# Designing a minibinder against ElaA

The target, the ElaA protein from Aliiglaciecola: MDYCFYSFADLNLSQLYQILRLRQQVFMLEQKSFYEDIDNLDQQAQHLCVISADKQLMAYARLRFIEQLEPKTAYAKIERVVVDPNARGKKLAAKMMDKLLEHAAAEFGITQCSLSAQVDVADFYAKWGFKACGDVYDDGGIDHVDMELRRDI

The starting binder, with 66 residues: SLPPPDTPAGRRHLARFKARAARFLERALKLSPAERSREIAEFRRAIAEDDRETFEDMLAEYFPQR

This is the structural model for those sequences.
Amino acid sequence: MDYCFYSFADLNLSQLYQILRLRQQVFMLEQKSFYEDIDNLDQQAQHLCVISADKQLMAYARLRFIEQLEPKTAYAKIERVVVDPNARGKKLAAKMMDKLLEHAAAEFGITQCSLSAQVDVADFYAKWGFKACGDVYDDGGIDHVDMELRRDI
Amino acid sequence: SLPPPDTPAGRRHLARFKARAARFLERALKLSPAERSREIAEFRRAIAEDDRETFEDMLAEYFPQR
Repeated sequence: MDYCFYSFADLNLSQLYQILRLRQQVFMLEQKSFYEDIDNLDQQAQHLCVISADKQLMAYARLRFIEQLEPKTAYAKIERVVVDPNARGKKLAAKMMDKLLEHAAAEFGITQCSLSAQVDVADFYAKWGFKACGDVYDDGGIDHVDMELRRDI
Repeated sequence: SLPPPDTPAGRRHLARFKARAARFLERALKLSPAERSREIAEFRRAIAEDDRETFEDMLAEYFPQR
């Protein structure tokens, strides 16, 4: 499995199609989660693609960088973490988390990261030092909590 | 860190884990029972063997983050 990062401008049409197909396949068709998946934020994002030896997209995540003014800081937001059903059970999500955090720090100098986790999946993200912050909230009938990580360097 | 499994706190923690696991297995069966036989078997194995790391890794892959 090759773990490849692309800006939106560096994606070709085939890659973009595979990303959107995988997100649709998992979120809408499998999970029945009918929300605005194509939300006009892909253009500003880094796209992590997990590519098999035969060039099939096996897993994906979106990494966005958010600037704040008080204090003036930037943080990374991890979104759209998906694994093709036929590729599950190979720890691809865990390896993607490693790559996302490494990429944010090494290429962008950004060590603060956030994500929105289902409460029952929060223990997975805690392995990288993510900690729940703020209140639990309902999203689509499932409890969610925001989680944050600060890595020094 | 997890309490030792042979203590009262460890037994309560294991019971909570198994209840969570059973709930998520039932949810997984409703979504894609025919396509998920391998994943269902691995979920069942992880629960039966108290393999929490495999269970949490698979849970994150099966219930994707938006």

The binder's third helix and C-terminal tail lie across a site formed by the target's strand around Arg80, its loop from Arg88 to Lys91, and helices carrying Phe27 and Asp120. All structures and binding outcomes here are computed by a prediction model, not measured. Each step makes mutations in the best binder so far, called the template.

Step 1. In L31I/E39Y, Leu31 starts against target Gln31, while Glu39 grazes target Pro85 and Arg88. The pair has essentially no effect on predicted binding. Tyr39 packs against Arg88, but Ile31 only brushes the target, so a small gain may offset a small loss. The template stays.

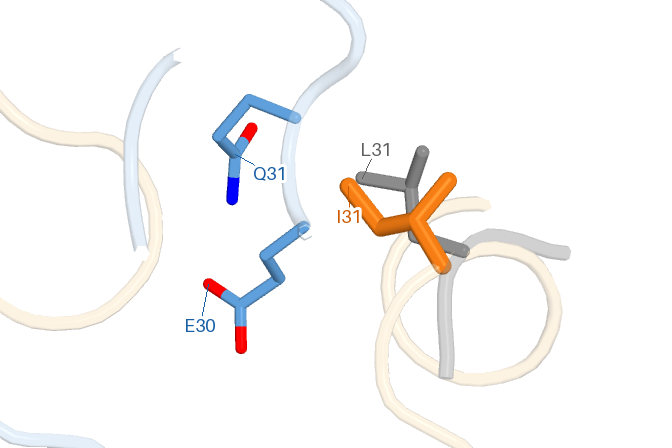
L31I near target Glu30 and Gln31, with the old side chain gray, the new one orange and target residues blue. Each close-up shows one of several predicted models, with close polar atoms joined by dashes; only those that persist from model to model count as bonds in the text.

Step 2. R27Y/R38F/E39D replaces Arg27, which hydrogen-bonds to target Gln118, the unengaged Arg38, and Glu39 again. The variant is predicted to bind about as strongly and is not kept. Tyr27 and Asp39 make no lasting contact, and Phe38 just reaches target Arg88. The Gln118 bond seems dispensable.

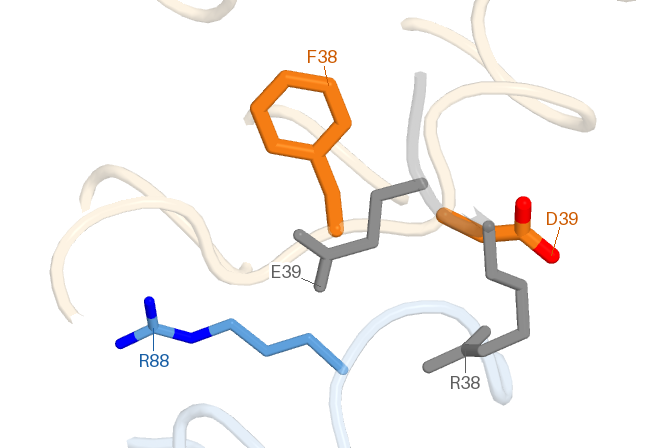
R38F/E39D near target Arg88, with the old binder overlaid on the new pose.

Step 3. R38Q/E61G/P64M changes Arg38 and two interface residues: Glu61 hydrogen-bonds to the backbone of target Gly89, Leu92 and Ala93, and Pro64 rests on target Val26, Phe27, Gln31 and Val82. Relative to the template, this makes a poorer predicted binder. It cannot be placed reliably, perhaps because glycine has no side chain to hold the target's loop.

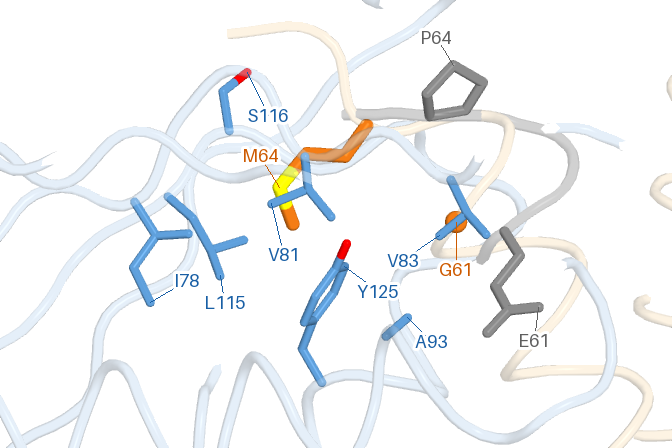
P64M/E61G with target residues including Val81, Val83, Ala93 and Tyr125.

Step 4. K18E/E61D/P64G alters the same two interface residues and Lys18, which has no target partner. With these in place, the binder is predicted to outbind the template, and replaces it. Asp61 hydrogen-bonds along the target backbone from Gly89 through Ala93, suggesting that a shorter carboxylate fits the loop's amide groups better. Gly64 makes only light contact and Glu18 none, though either may contribute.

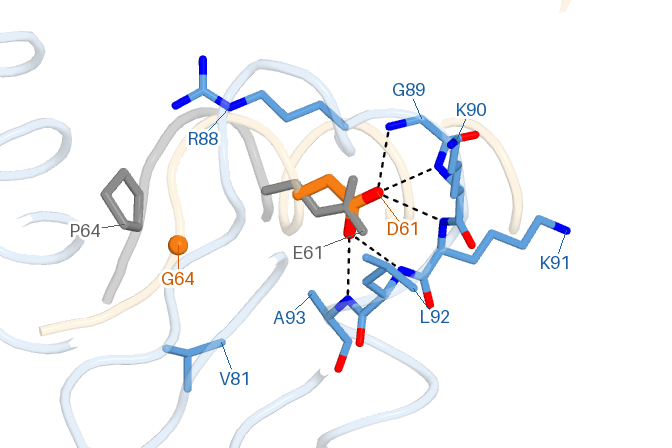
E61D/P64G with target Val81 and Arg88 through Ala93.

Step 5. R16A/Q65V removes Arg16's salt bridge to target Asp120 and replaces Gln65, which hydrogen-bonds to the backbone of target Ile78 and Ser116 and packs on Val81 and Tyr125. This greatly weakens predicted binding, leaving no dependable pose. Valine cannot make side-chain hydrogen bonds, a plausible cause alongside the lost bridge.

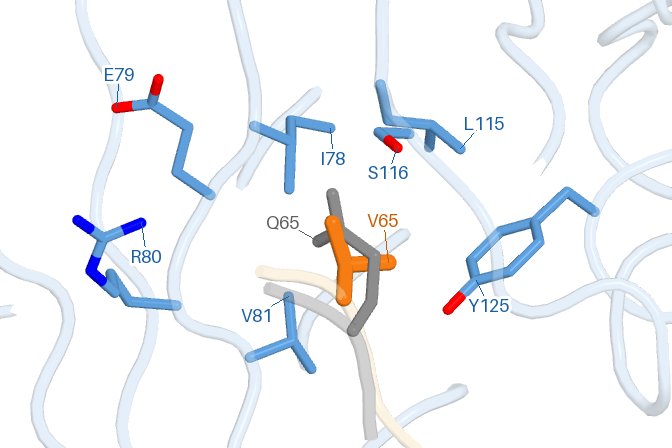
Q65V with target Ile78 through Val81, Ser116 and Tyr125.

Step 6. D61E/R66E lengthens the loop-binding Asp61 and reverses the charge of Arg66, which packs on target Phe27 and Tyr35 and forms a salt bridge with Asp139. The variant is expected to bind less strongly. Glu61 misses the backbone of target Lys90 and Lys91, and Glu66 puts a negative charge beside Asp139. Both could be costly.

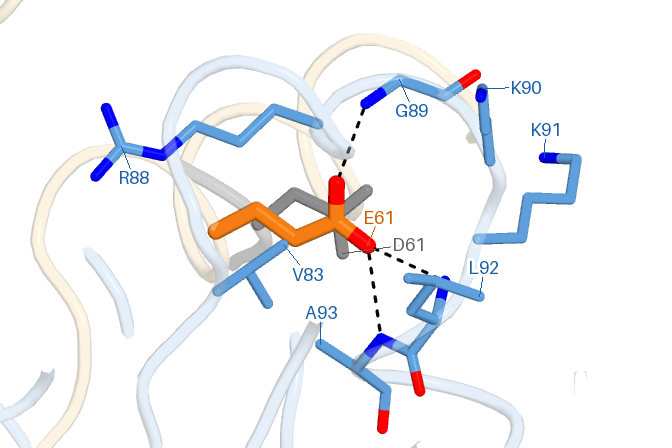
D61E with target Val83 and Arg88 through Ala93.

Step 7. D57N/L59K changes Asp57, salt-bridged to target Lys91 and Lys127, and Leu59, which skims target Asp120 and Val121. The prediction is a poorer binder than the template. Lys59 gains a hydrogen bond to Asp120's backbone, but neutral Asn57 loses the salt bridges, and the binder's Arg16 and Arg20 loosen their hold on Asp120. The lost charge pairing likely outweighs the gain.

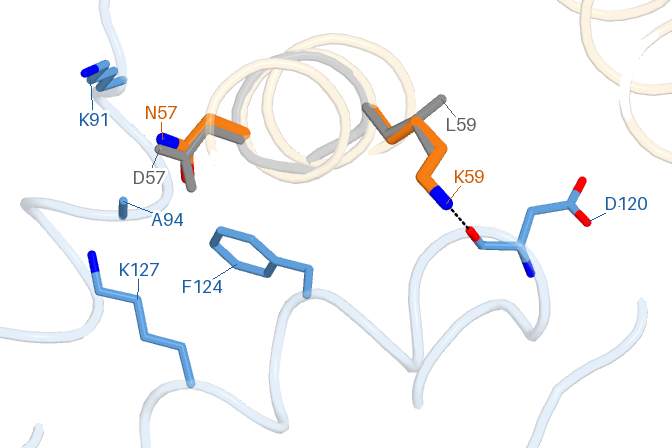
D57N/L59K with target Lys91, Asp120, Phe124 and Lys127.

Step 8. R20E/Q65L replaces Arg20, which pairs with target Asp120 and Gln118, and Gln65 with its bonds to the target backbone. The modelled binder falls far short of the template and has no trustworthy placement. Glu20 could repel Asp120, and leucine lacks glutamine's amide.

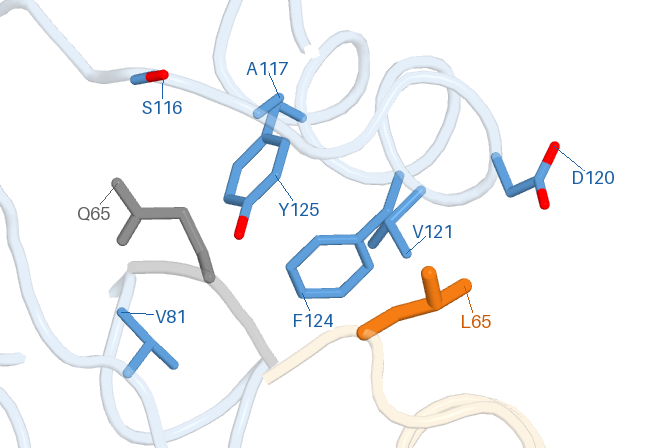
Q65L overlaid on the earlier pose, near target Val81, Ser116, Phe124 and Tyr125.

Step 9. R20I/F24L changes Arg20 again, along with Phe24, now resting on target Glu30 and Gln31. The pair weakens predicted binding. Neither new residue keeps steady contact, and the binder's Arg16 loses its bridge to target Asp120, suggesting that the first helix loses its grip.

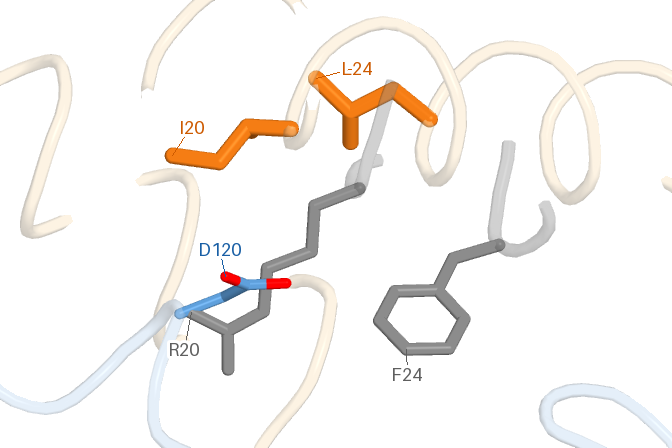
R20I/F24L near target Asp120, with the old binder overlaid on the new pose.

Step 10. E53P/D61N replaces Glu53, salt-bridged to target Lys127, and the loop-binding Asp61. The variant is predicted to bind much more strongly and becomes the template. Pro53 makes no steady contact, while Asn61 bonds to the backbone of target Arg88, Leu92 and Ala93. Elsewhere, the binder's Leu29, Pro33 and Ser37 meet target Glu30, Ile142 and Asp120, respectively, as Arg16 and Arg20 give up contacts with Asp120. Proline may reshape the helical bundle, but the mutations' effects cannot be separated.

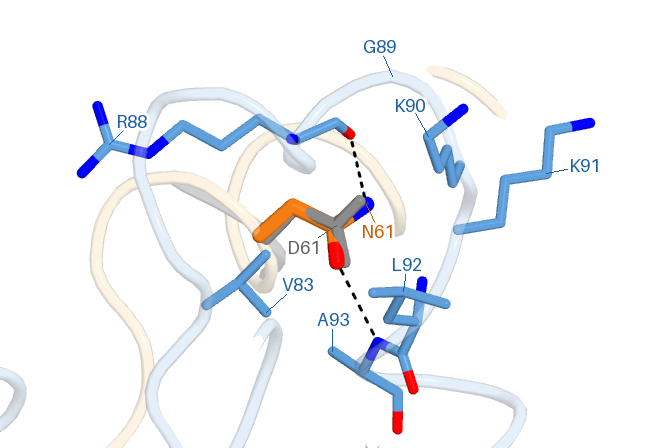
D61N with target Val83 and Arg88 through Ala93.

Step 11. R36N/S37N changes Arg36, in glancing contact with target Gln31 and Ile142, and Ser37, hydrogen-bonded to target Asp120. Relative to the template, this makes a much poorer predicted binder, with an uncertain pose. Asparagine may crowd Asp120 or destabilize the binder's second helix.

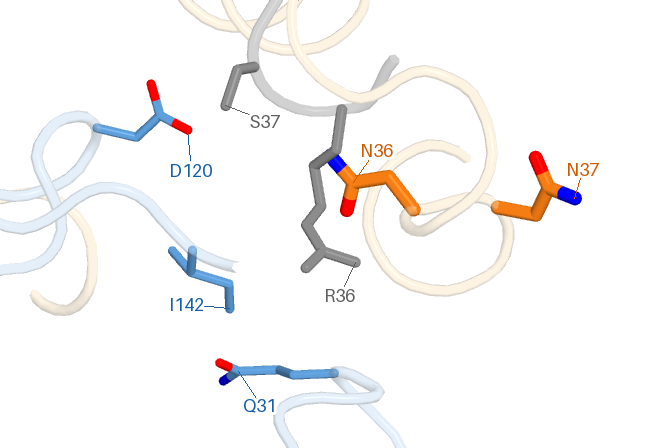
R36N/S37N overlaid on the earlier pose, near target Gln31, Asp120 and Ile142.

Step 12. E56Q/F63L replaces Glu56, which lies against target Phe124 and the like-charged Asp123, and Phe63, which packs on target Gln31 and bonds through its backbone to Gln31 and Gln118. The binder is predicted to underperform the template badly, and its position is unresolved. Removing a repulsion ought to help, so suspicion falls on the lost aromatic ring, without proof.

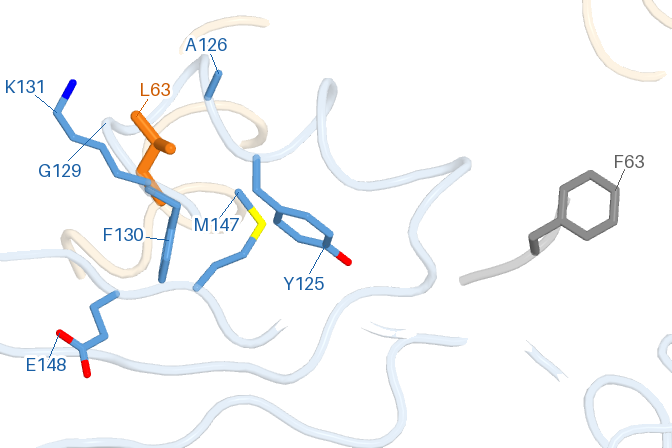
F63L overlaid on the earlier pose, with target residues including Tyr125, Phe130 and Met147.

Step 13. E26P/Y62E changes Glu26, which has no target partner, and Tyr62, which leans on target Arg88. This sharply weakens predicted binding, and no reliable pose emerges. Proline may disrupt the first helix, or glutamate may be a poor substitute for the ring despite its complementary charge.

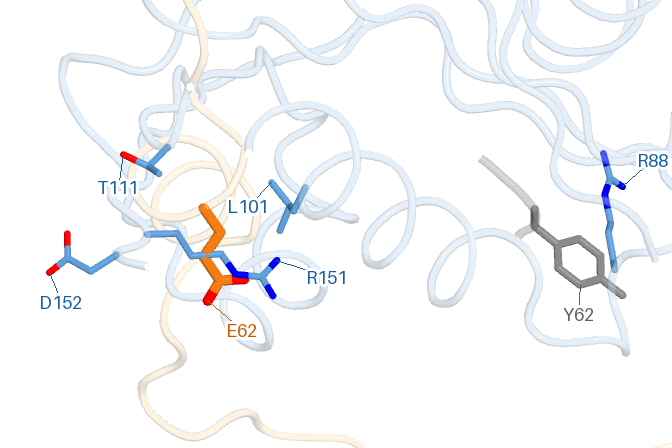
Y62E overlaid on the earlier pose, with target residues including Arg88, Leu101 and Arg151.

Step 14. I40H/Q65L replaces Ile40, packed against target Asp120, and Gln65, still bonded to the backbone of target Ile78 and Ser116. The variant is expected to bind far less strongly and cannot be confidently positioned. Every nonpolar replacement of Gln65 has fared this way, implicating its amide, although each has a companion mutation.

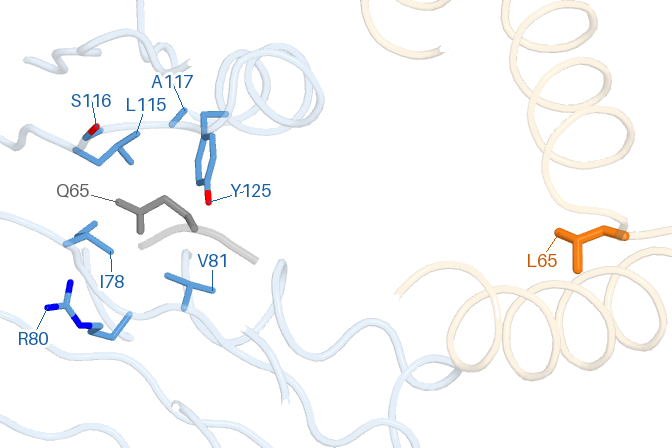
Q65L overlaid on the earlier pose, near target Ile78, Val81, Ser116 and Tyr125.

Step 15. D50E/N61D changes Asp50, which makes no steady contact, and Asn61 in the target's loop. Relative to the template, this makes a better predicted binder, and it is carried forward. Glu50 stays unengaged, while Asp61 restores the bonds from target Gly89 through Ala93. Its charge probably suits those backbone amides, which hints that step 10 owes more to Pro53 than to Asn61.

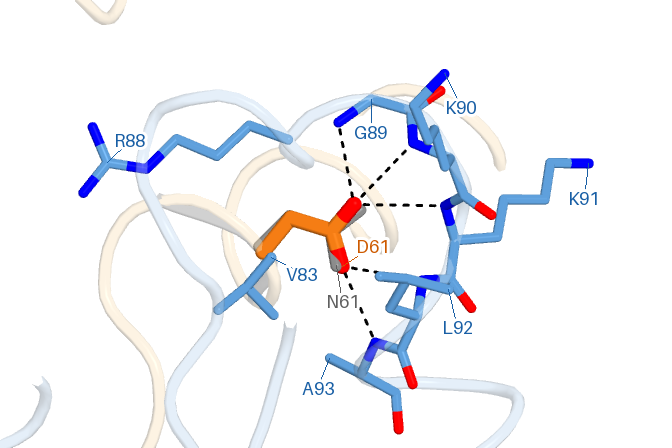
N61D with target Val83 and Arg88 through Ala93.

Step 16. E18F/R36N alters the unengaged Glu18 and Arg36, which brushes target Gln31 and Ile142. With these in place, the binder is predicted to fall far behind the template, without a credible pose. Such slight contacts do not explain the drop. R36N also features in step 11, so Arg36 may support the binder's own structure.

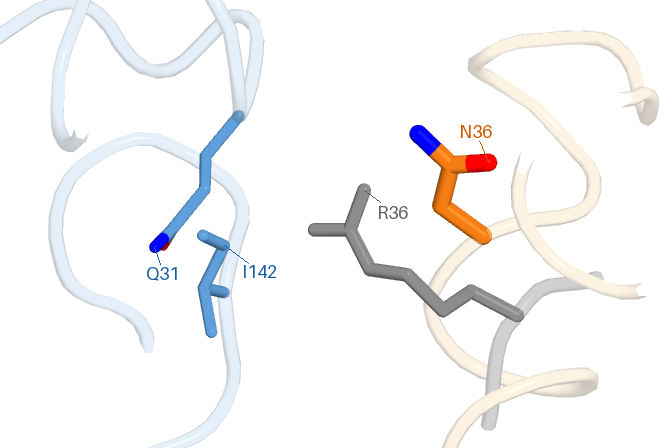
R36N overlaid on the earlier pose, near target Gln31 and Ile142.

Step 17. A60D/R66I replaces Ala60, packed on target Phe124, and Arg66, which bonds to target Ser33 and Asp139. The pair greatly weakens predicted binding. Asp60 hydrogen-bonds to target Tyr125 but brings charge among the nonpolar Ala93, Val121 and Phe124. Ile66 keeps the aromatic packing yet loses the bonds to Ser33 and Asp139. Either could account for the decline.

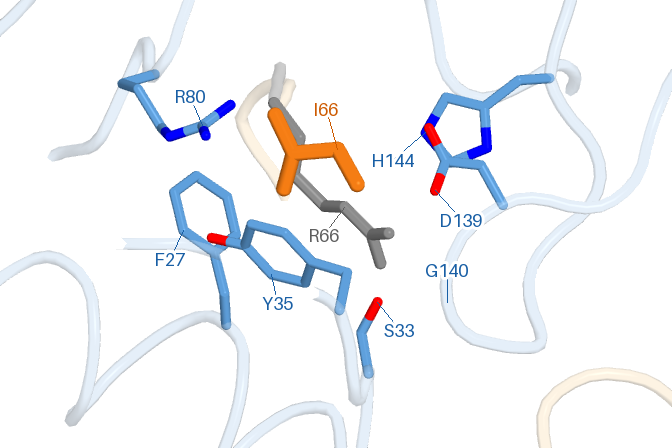
R66I with target Phe27, Ser33, Tyr35, Arg80, Asp139 and His144.

The best design is the template from step 15. It carries K18E/D50E/E53P/E61D/P64G and is predicted, with a confident interface, to bind far better than the start.

Its sequence: SLPPPDTPAGRRHLARFEARAARFLERALKLSPAERSREIAEFRRAIAEEDRPTFEDMLADYFGQR

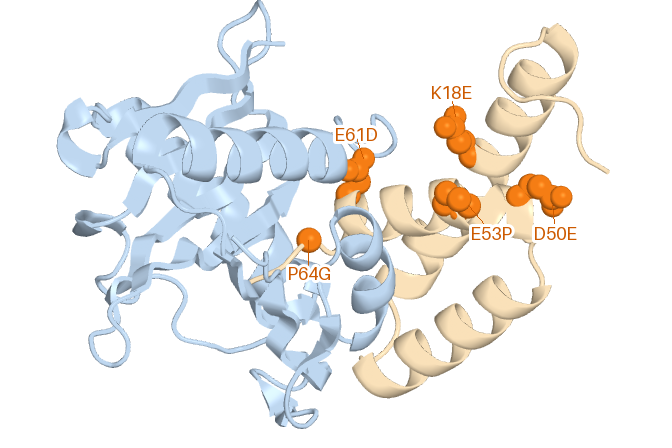
The final complex, with the target pale blue, the binder pale orange and side chains that differ from the start as orange spheres.

The predictions favor an interface carried by the binder's third helix and tail. Position 61 wants a short hydrogen-bond acceptor, preferably aspartate, for the target backbone from Gly89 to Ala93. Gln65 supplies an amide for the backbone of target Ile78 and Ser116, and Arg66 a long, positive side chain that spans target Phe27 and Tyr35 and pairs with Asp139. Their main chains also pair with the target's strand at Arg80.

Around these, the favored binder has an acid at 57 for target Lys127, a small nonpolar residue at 60 against target Phe124, and aromatic rings at 62 and 63. It keeps Arg36, Ser37 and Ile40 in the second helix, along with Pro53 and Gly64, which may act through shape. The predictions argue against nonpolar residues at 65, losing the positive charge at 66, glycine or glutamate at 61, and asparagine at 36. Since every step combines mutations, each single-position preference remains an inference.